# Reading an antibody interface with Pcc1

The starting design is an antibody Fv modelled against Pcc1, a KEOPS complex subunit from Natrialbaceae. All three loops of its heavy chain (HC) meet the target, as do those of its light chain (LC).

Starting design: VH: QVQLVQSGAEVKKPGSSVKVSCKASGGTSRSLNINWVRQAPGQGLEWMGGIIILLGTANYAQKFQGRVTITADKSTSTAYMELSSLRSEDTAVYYCARKKYFVELDGYFMDVWGQGTTVTVSS VL: QSVLTQPPSASGTPGQRVTISCSGSSSNIGNGWVNWYQQLPGTAPKLLIYDNSKRASGVPDRFSGSKSGTSASLAISGLQSEDEADYYCAASPSSFTPWVFGGGIKLTVL

Target: MATIERRIDLRSDLGHDVPSEVPSEATLEVEYGDGTRRTVTIEHGQDEWILEFEDGRCVDRDPPTRPLPGWIDDALDLVSGELR

Computed backbone of the complex, before any changes:
Amino acid sequence: MATIERRIDLRSDLGHDVPSEVPSEATLEVEYGDGTRRTVTIEHGQDEWILEFEDGRCVDRDPPTRPLPGWIDDALDLVSGELR
Amino acid sequence: QVQLVQSGAEVKKPGSSVKVSCKASGGTSRSLNINWVRQAPGQGLEWMGGIIILLGTANYAQKFQGRVTITADKSTSTAYMELSSLRSEDTAVYYCARKKYFVELDGYFMDVWGQGTTVTVSS
Amino acid sequence: QSVLTQPPSASGTPGQRVTISCSGSSSNIGNGWVNWYQQLPGTAPKLLIYDNSKRASGVPDRFSGSKSGTSASLAISGLQSEDEADYYCAASPSSFTPWVFGGGIKLTVL
């Protein structure tokens, strides 16, 4: 129901070296579920990650086996207050 | 990787204030969640508060509410902790530490610590 | 006074197994994350155990953590002289809430 969206620039906000052929901007959307459940949808270029949180802890993810780019951990800091 | 470098030791009089800096360098992140933990001589660790540098919003332990101010300068990736109305029992080593959630580890911990700043409060 | 209770000291001899305890409540250990930190004299704390029982990178498997109810334990098997240090439990109950620490326990290797 309730959602919060944050746009971030991987280069200027997170200090990541982004190749010229991909966008430097990503979008995080946090959707509030029951209690402490939160769904974080992250979009960057043609990539999408969906992370499910409960009690501030990632309990599920899609895609489930592909390694996450390291910047995702840094981006989650920017919405950490929403993930309680 | 990321390193946290703190400002140097301070000797202060009771009733004064101290401001300790914690500069993050190395690594690739400006979204650091910097937390302050102090340790009085022969005592344990005590969390004081924290800040996410990019966001600038601080949170405080109740014990220190009203005496501690935590701020950040995102252009220099530096966090600051200022403790006012100093008393002799505020003599301690003050640490900054990065607190971070690591999705791949499913881990939530303080992974990088500064070297510590000794603050001595004496008359 | 610490939110989490640890005995002030413990001791053991080389080769023995030592168990270090940490007591809390349902508001921290019971429903939260338990970490363990080692502090060698004159140094900053170092993470040993996270998420109750997972070892941090580079930590020998003779260190193990566990949690039961509102209590947590750190066990050190095959005790070595370099294990002489202060050990702190820490808990963060959920949702990026503030960390609480134990008072620390001084481990002496005799």
């Amino acid at each position: 129901m309730a959602t919060i969206e944050r746009r971030i620039d991987l280069r200027s906000d997170l200090g990541h070296d982004v190749p010229s052929e991909v966008p430097s901007e990503a979008t995080l959307e946090v959707e509030y579920g029951d209690g402490t459940r939160r769904t974080v949808t992250i979009e960057h270029g043609q990539d999408e990650w969906i992370l499910e949180f409960e009690d501030g802890r990632c309990v599920d993810r899609d895609p489930p086996t592909r390694p996450l780019p390291g910047w995702i951990d840094d981006a989650l800091d920017l919405v950490s207050g929403e993930l309680r | 990787q990321v390193q946290l470098v703190q400002s140097g030791a301070e000797v202060k009089k009771p009733g004064s204030s101290v401001k300790v800096s914690c500069k993050a360098s190395g690594g690739t992140s400006r979204s650091l969640n910097i937390n302050w933990v102090r340790q009085a001589p022969g005592q344990g660790l005590e969390w004081m508060g924290g800040i996410i540098i990019l966001l600038g919003t601080a949170n405080y332990a109740q014990k220190f509410q009203g005496r501690v101010t935590i701020t950040a300068d995102k252009s220099t990736s530096t966090a600051y902790m200022e403790l006012s109305s100093l008393r002799s029992e505020d003599t301690a080593v003050y640490y900054c530490a990065r607190k971070k959630y690591f999705v791949e580890l499913d881990g939530y911990f303080m992974d990088v610590w500064g070297q510590g700043t000794t603050v001595t409060v004496s008359s | 006074q610490s939110v989490l209770t640890q005995p002030p000291s413990a001791s053991g001899t080389p080769g023995q197994r030592v168990t270090i305890s940490c007591s809390g409540s349902s508001s921290n250990i019971g429903n939260g994350w338990v970490n363990w930190y080692q502090q060698l004299p004159g140094t900053a704390p170092k993470l040993l155990i996270y998420d109750n029982s997972k070892r941090a990178s580079g930590v020998p498997d003779r260190f193990s953590g566990s949690k039961s109810g509102t209590s947590a334990s750190l066990a050190i098997s095959g005790l070595q002289s370099e294990d002489e240090a202060d050990y702190y439990c820490a808990a963060s109950p959920s949702s990026f809430t503030p960390w609480v620490f134990g008072g620390g326990i001084k481990l002496t290797v005799l």

Numbering runs sequentially along each chain, and binder residues always carry HC or LC. HC Ser31, Leu54 and Leu55 gather around target Leu78, on a helix. In CDR-H3, HC Tyr101 and Val103 reach target Cys58, on a strand, while HC Lys100, Glu104 and Asp106 pair with target Asp74, Arg61 and Arg57, respectively. LC Trp33 and Asp51 also meet target Arg57.

Every structure and binding outcome here is a computer prediction, with nothing measured in the laboratory. Each round alters the current lead, meaning the best design so far, and is judged against it.

## Round 1: HC N33R/Y101G and LC S95I

What happens when two small side chains grow and an aromatic ring goes?

Prediction: The variant is a much poorer predicted binder, with no reliable pose. In the starting design, HC Tyr101 lies against target Phe53 and hydrogen-bonds to the target Cys58 backbone, work for which glycine has no side chain. HC Asn33 has no steady contact and LC Ser95 only grazes the target, so the tyrosine is the likeliest loss, though added bulk may also matter.

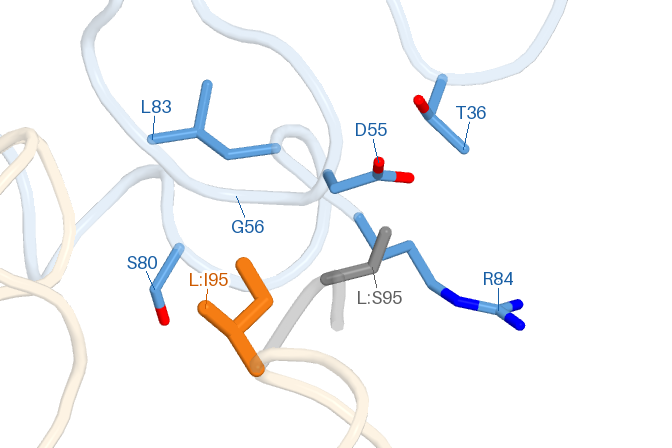
LC S95I is laid onto the earlier pose near target Asp55, Gly56 and Arg84, with the old side chain gray, the new one orange and target residues blue. In every panel, a dashed line is a polar contact in that particular model; a bond that most other predictions lack is treated as absent in the text.

## Round 2: HC I52Q/Y101V and LC F96Y

Can valine stand in for tyrosine while two other positions turn more polar?

Prediction: This is a far poorer predicted binder, and its placement is uncertain. Valine lacks the ring and hydroxyl of HC Tyr101. Polar groups also arrive where HC Ile52 brushes target Asp77 and Ser80, and where LC Phe96 rests on target Ser80 and Leu83. Any of the three could contribute.

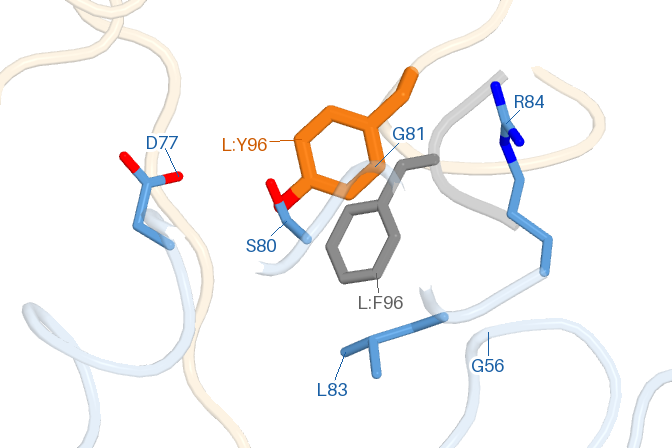
LC F96Y is shown with target Ser80, Leu83 and Arg84.

## Round 3: HC L55W

How does CDR-H2 take a tryptophan in place of leucine?

Prediction: The change gives a better predicted binder, which becomes the current lead. HC Leu55 leans on target Leu78 alone. Tryptophan keeps that contact, extends to target Arg6 and Ile8, and hydrogen-bonds to the target Leu78 backbone. Its broad ring and NH donor plausibly explain the gain.

Elsewhere, HC Ile52 now meets target Leu78, the HC Tyr101 backbone bonds to target Asp77, and LC Phe96 reaches target Arg84. HC Arg30 loses its hydrogen bond to the target Ser12 backbone.

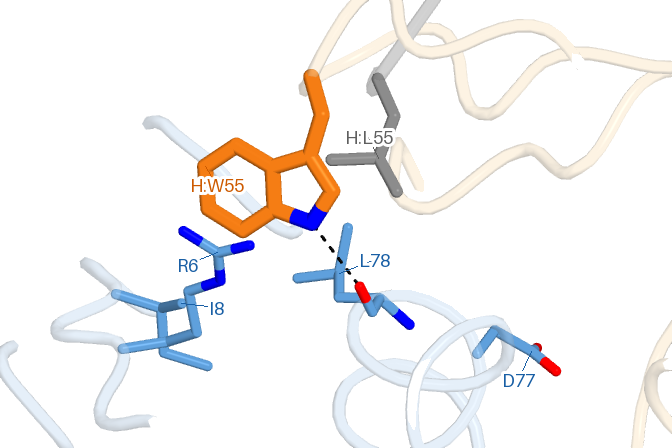
HC L55W is shown with target Arg6, Ile8, Asp77 and Leu78.

## Round 4: HC S31N and LC N52E/F96M

What do an amide, an acid and a flexible methionine do together?

Prediction: They make a much poorer predicted binder. HC Asn31 adds target Leu14 and Asp74 to serine's contact with Leu78, and LC position 52 stays clear of the target. However, LC Met96 touches only target Gly81, where phenylalanine covers Gly56, Ser80, Leu83 and Arg84. LC Ser95 also loses a hydrogen bond to the target Gly56 backbone. These CDR-L3 losses may outweigh the new packing.

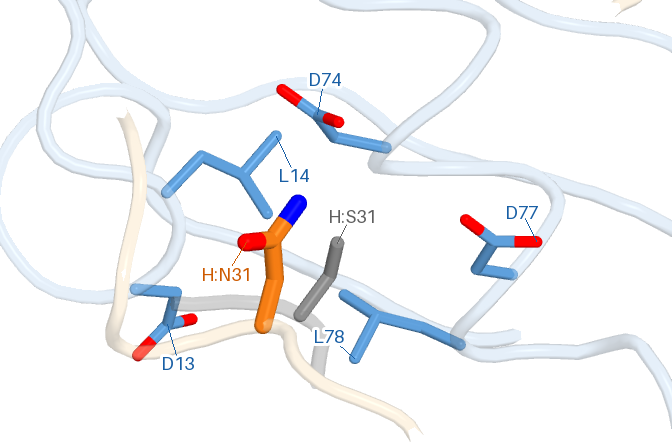
HC S31N appears beside target Leu14, Asp74 and Leu78.

## Round 5: HC V103M

Does a longer hydrophobic side chain suit the middle of CDR-H3?

Prediction: Methionine yields a far poorer predicted binder. It keeps valine's packing with target Cys58 and Leu68 and its backbone hydrogen bond to target Asp73, and adds target Leu51 and Arg61. The contacts do not explain the result: touching more residues need not mean fitting better.

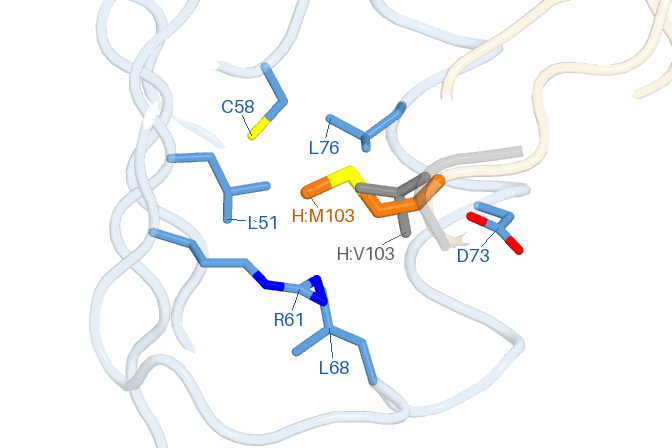
HC V103M is drawn among target Leu51, Cys58, Arg61, Leu68 and Asp73.

## Round 6: HC L54N/W55K and LC F96G

What if CDR-H2 turns polar and CDR-L3 takes a glycine?

Prediction: The result is a much poorer predicted binder that the model cannot place reliably. In the current lead, HC Leu54 and Trp55 both cover target Leu78, while LC Phe96 lies against the patch around target Leu83. Removing so much hydrophobic surface at once is the probable cause.

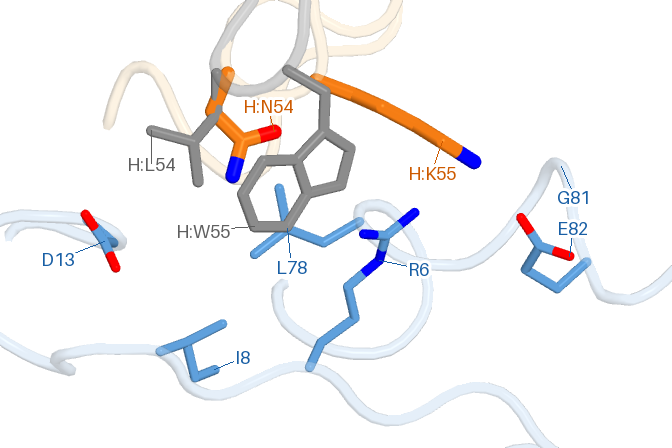
HC L54N/W55K is laid onto the earlier pose near target Arg6, Ile8, Asp13 and Leu78.

## Round 7: HC I52V

What difference does one carbon fewer make in CDR-H2?

Prediction: On its own, this change produces a far poorer predicted binder. HC Ile52 sits against target Leu78, and valine has less reach. That may matter in this particular sequence, but without a dependable pose the size of the drop goes unexplained.

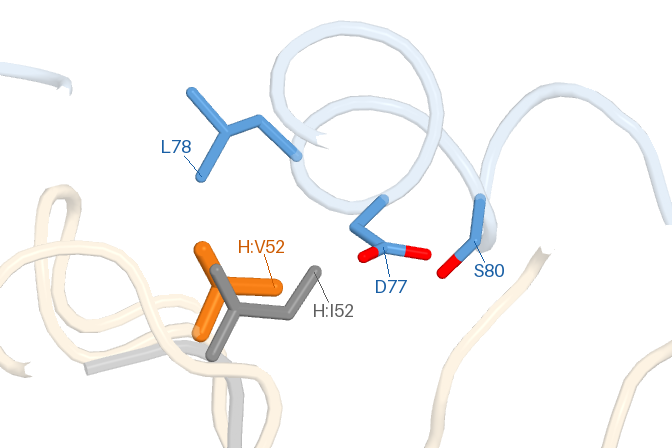
HC I52V is shown with target Asp77, Leu78 and Ser80.

## Round 8: HC L54N/E104V and LC F96R

How does the design respond when charged and hydrophobic groups are redistributed?

Prediction: It becomes a much poorer predicted binder, with no settled pose. HC Glu104 forms salt bridges with target Arg61 and Arg66, which valine cannot do. HC Asn54 puts an amide where leucine meets target Leu78, and LC Arg96 may bring like charge near target Arg84. The three effects cannot be separated.

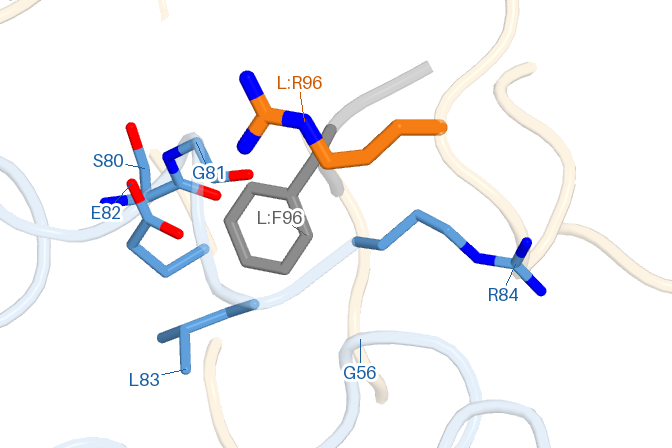
LC F96R is laid onto the earlier pose near target Ser80, Leu83 and Arg84.

## Round 9: HC I52V/K99S and LC S53N

How does the same valine fare alongside two other changes?

Prediction: The combination is a better predicted binder, and all three changes join HC L55W in the current lead. HC Val52 only skims target Leu78, HC Ser99 gives up lysine's faint contact with target Asp77, and LC position 53 has no steady contact before or after.

The gains lie elsewhere. HC Arg30 recovers its bond to the target Ser12 backbone, and HC Tyr101 adds packing with target Arg57 and Cys58, although LC Phe96 loses target Arg84. Perhaps the loops settle differently. Comparison with round 7 shows that HC K99S, LC S53N or both make the difference when valine is present.

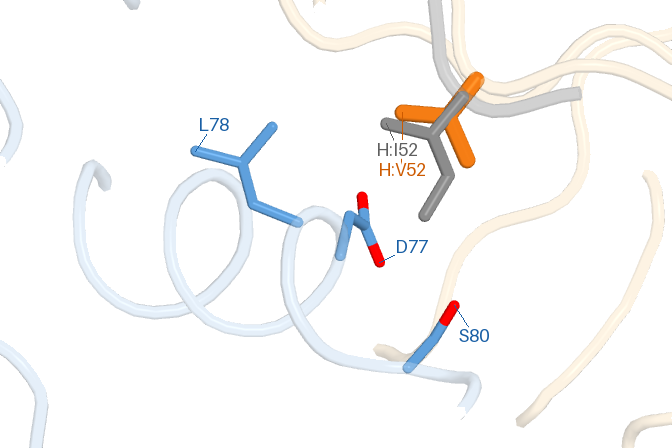
HC I52V is drawn beside target Asp77, Leu78 and Ser80.

## Round 10: LC G32A

Does an added methyl group in CDR-L1 matter?

Prediction: Alanine makes this a far poorer predicted binder. Neither residue steadily touches the target, so contacts offer no explanation. Glycine may permit a backbone shape that positions neighbouring LC Trp33 against target Arg57.

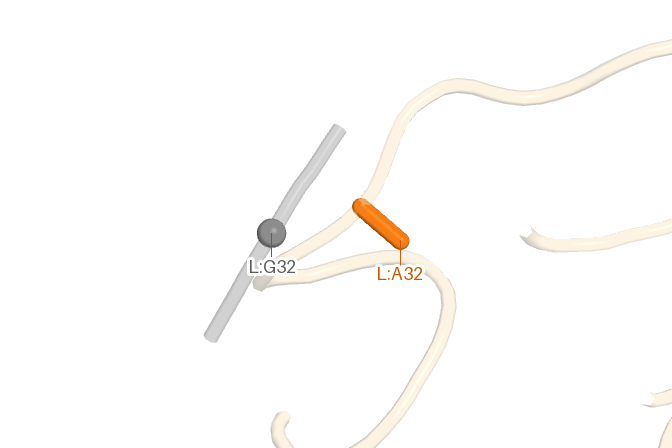
LC G32A is shown with no target residue close enough to draw.

## Round 11: HC L54H/Y101G and LC P93E

What comes of placing histidine, glycine and glutamate in three different loops?

Prediction: A much poorer predicted binder results, its pose unresolved. Glycine removes the HC Tyr101 ring from target Phe53, Arg57 and Cys58, echoing round 1. Histidine may also disturb the packing of HC position 54 with target Asp13 and Leu78. LC Pro93 hardly reaches target Arg84, but could help shape its loop.

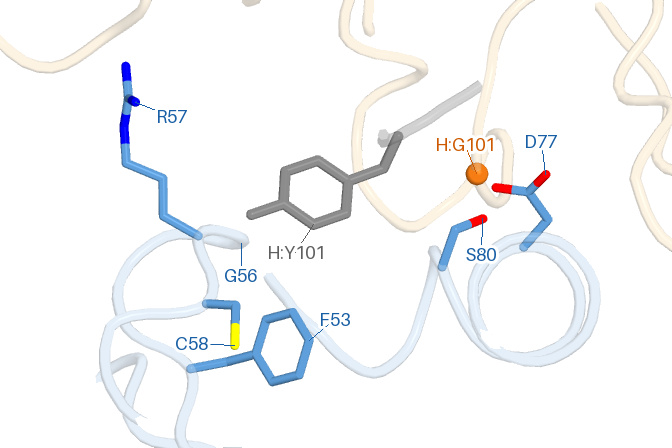
HC Y101G is laid onto the earlier pose near target Phe53, Arg57 and Cys58.

## Round 12: HC N33E/F102R and LC P93E

How does the interface take three new charges?

Prediction: This variant is a far poorer predicted binder and finds no convincing placement. In the current lead, HC Asn33 hydrogen-bonds to the target Asp77 backbone, and a glutamate there might be repelled by that acid. HC Phe102 and LC Pro93 only brush target Asp73 and Arg84, respectively, so their part is unclear.

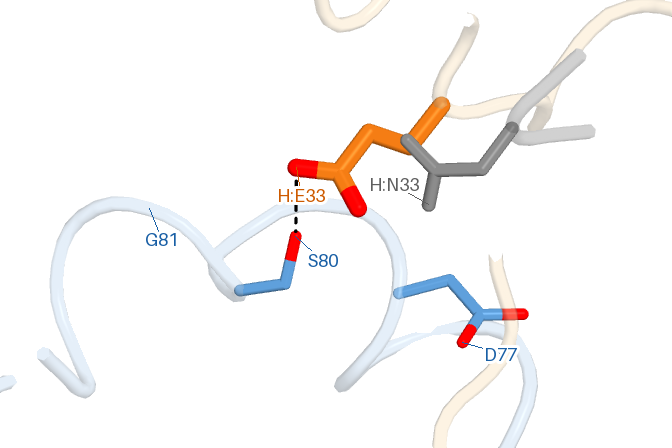
HC N33E appears with target Asp77, Ser80 and Gly81.

## Round 13: HC E104Y

Can tyrosine take over from glutamate in CDR-H3?

Prediction: The swap leaves a much poorer predicted binder, with no trustworthy pose. HC Glu104 pairs with target Arg61 and Arg66, rests on Pro67 and hydrogen-bonds to the Leu68 backbone. Tyrosine is neutral and bulkier, so this single change suggests that the site depends on glutamate's charge, its size or both.

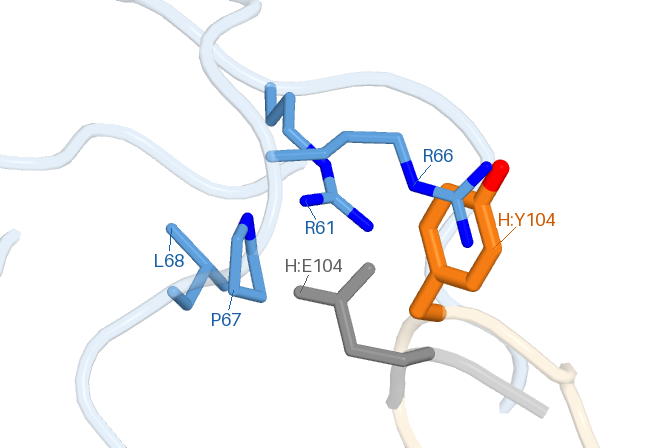
HC E104Y is laid onto the earlier pose near target Arg61, Arg66, Pro67 and Leu68.

## Round 14: HC F102N/V103D/E104Q

What if the negative charge moves back one position, flanked by amides?

Prediction: The design is a far poorer predicted binder. Where valine packs with target Cys58 and Asp73, HC Asp103 sets acid beside acid. HC Gln104 replaces the salt bridges with a hydrogen bond to target Arg66, and HC Asn102 makes no steady contact.

The pose shifts. Some contacts appear, including a backbone bond between HC Leu105 and target Cys58, while others go, including the salt bridge from HC Lys100 to target Asp74. Misplaced charge is a likely cause.

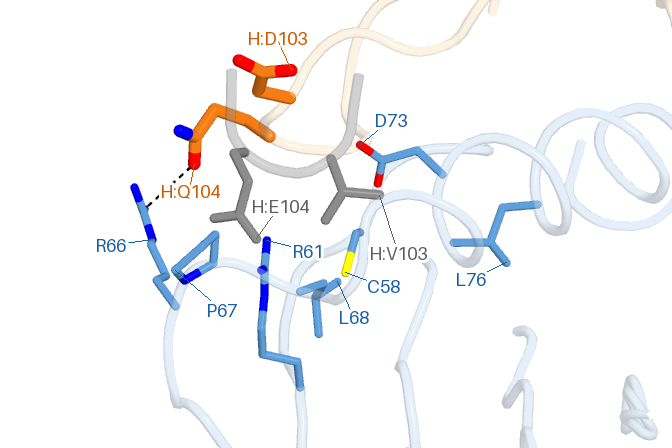
HC V103D/E104Q is shown with target Cys58, Arg61, Arg66 and Asp73.

## Round 15: HC T28S

Is serine interchangeable with threonine in CDR-H1?

Prediction: Serine gives a much poorer predicted binder. HC Thr28 lightly touches target Leu14, Gly15 and His16, and serine loses only the last of these. So small a difference does not account for so large a drop.

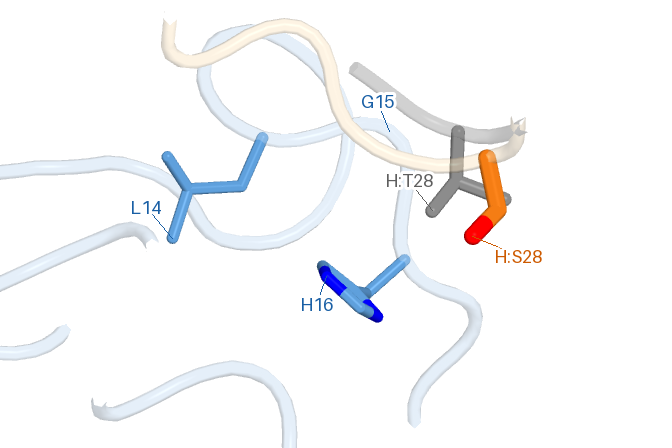
HC T28S is drawn beside target Leu14, Gly15 and His16.

## Round 16: LC S92Q

What does a longer polar side chain do in CDR-L3?

Prediction: With glutamine, the design is a far poorer predicted binder. LC Ser92 has no steady contact, whereas glutamine just reaches target Arg84. HC Ser31 gains a hydrogen bond to the target Asp74 backbone, but HC Tyr101 loses its packing with target Cys58. The cost may therefore be indirect.

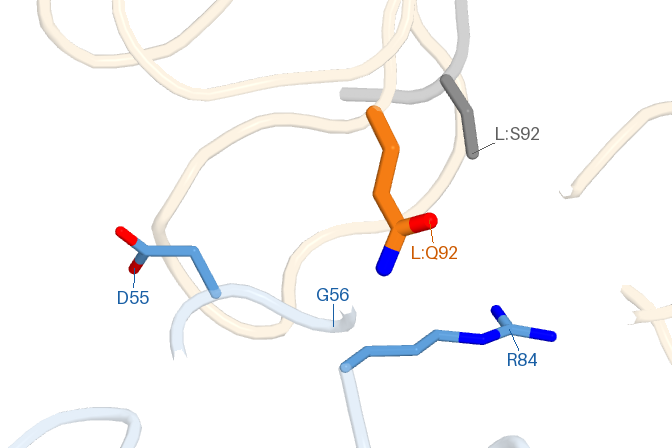
LC S92Q appears with target Asp55, Gly56 and Arg84.

## Round 17: HC S31A/E104W and LC P93Y

What do two new aromatic rings and an alanine bring?

Prediction: Together they give a much poorer predicted binder, whose position is uncertain. Tryptophan cannot reproduce the salt bridges of HC Glu104, consistent with round 13. Altering HC Ser31, against target Leu78, and LC Pro93, near target Arg84, may add to the loss.

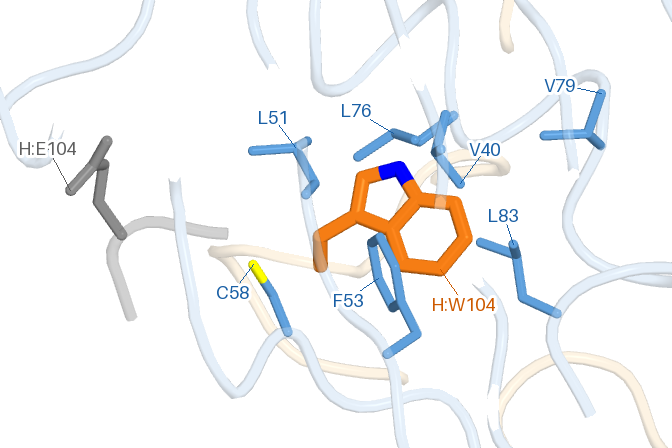
HC E104W is laid onto the earlier pose among target Leu51, Phe53, Cys58 and Leu76.

## What the predictions favor

The best design is that of round 9, carrying HC I52V/L55W/K99S and LC S53N. It is a far better predicted binder than the start, and its interface is modelled with confidence.

Final design: VH: QVQLVQSGAEVKKPGSSVKVSCKASGGTSRSLNINWVRQAPGQGLEWMGGIVILWGTANYAQKFQGRVTITADKSTSTAYMELSSLRSEDTAVYYCARSKYFVELDGYFMDVWGQGTTVTVSS VL: QSVLTQPPSASGTPGQRVTISCSGSSSNIGNGWVNWYQQLPGTAPKLLIYDNNKRASGVPDRFSGSKSGTSASLAISGLQSEDEADYYCAASPSSFTPWVFGGGIKLTVL

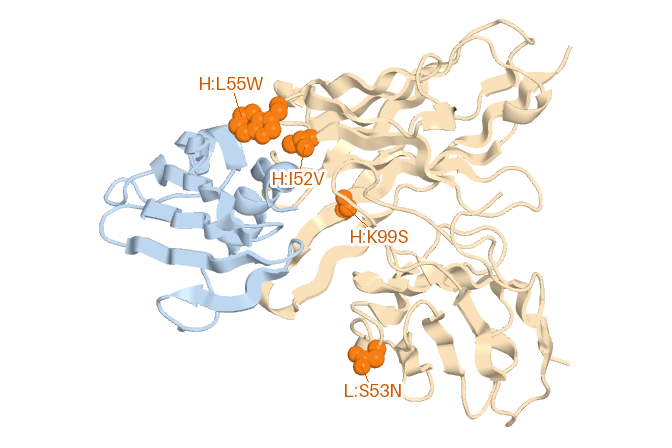
The whole final complex shows the target in pale blue and the binder in pale orange, with side chains that differ from the start as orange spheres.

So what does Pcc1 want from a binder? Around target Leu78, the predictions favor hydrophobic cover from HC Leu54 and especially HC Trp55, which also reaches target Arg6 and offers a hydrogen bond. Against target Phe53, Arg57 and Cys58, they favor the ring and hydroxyl of HC Tyr101, although that residue is only ever replaced alongside others. At HC position 103, compact valine is preferred to methionine.

They also favor matched charges. HC Glu104 faces target Arg61 and Arg66, and every variant lacking it is a much poorer predicted binder. HC Asp106 and LC Asp51 pair with target Arg57, which LC Trp33 covers, while HC Lys100 pairs with target Asp74 and Asp77.

The predictions argue against stripping aromatic rings from the interface, making the cover on target Leu78 polar, or placing an acid beside target Asp73. They also favor keeping HC Thr28, LC Gly32 and LC Ser92, where even modest changes are costly despite little or no contact, and using HC Val52 only with the changes that accompany it.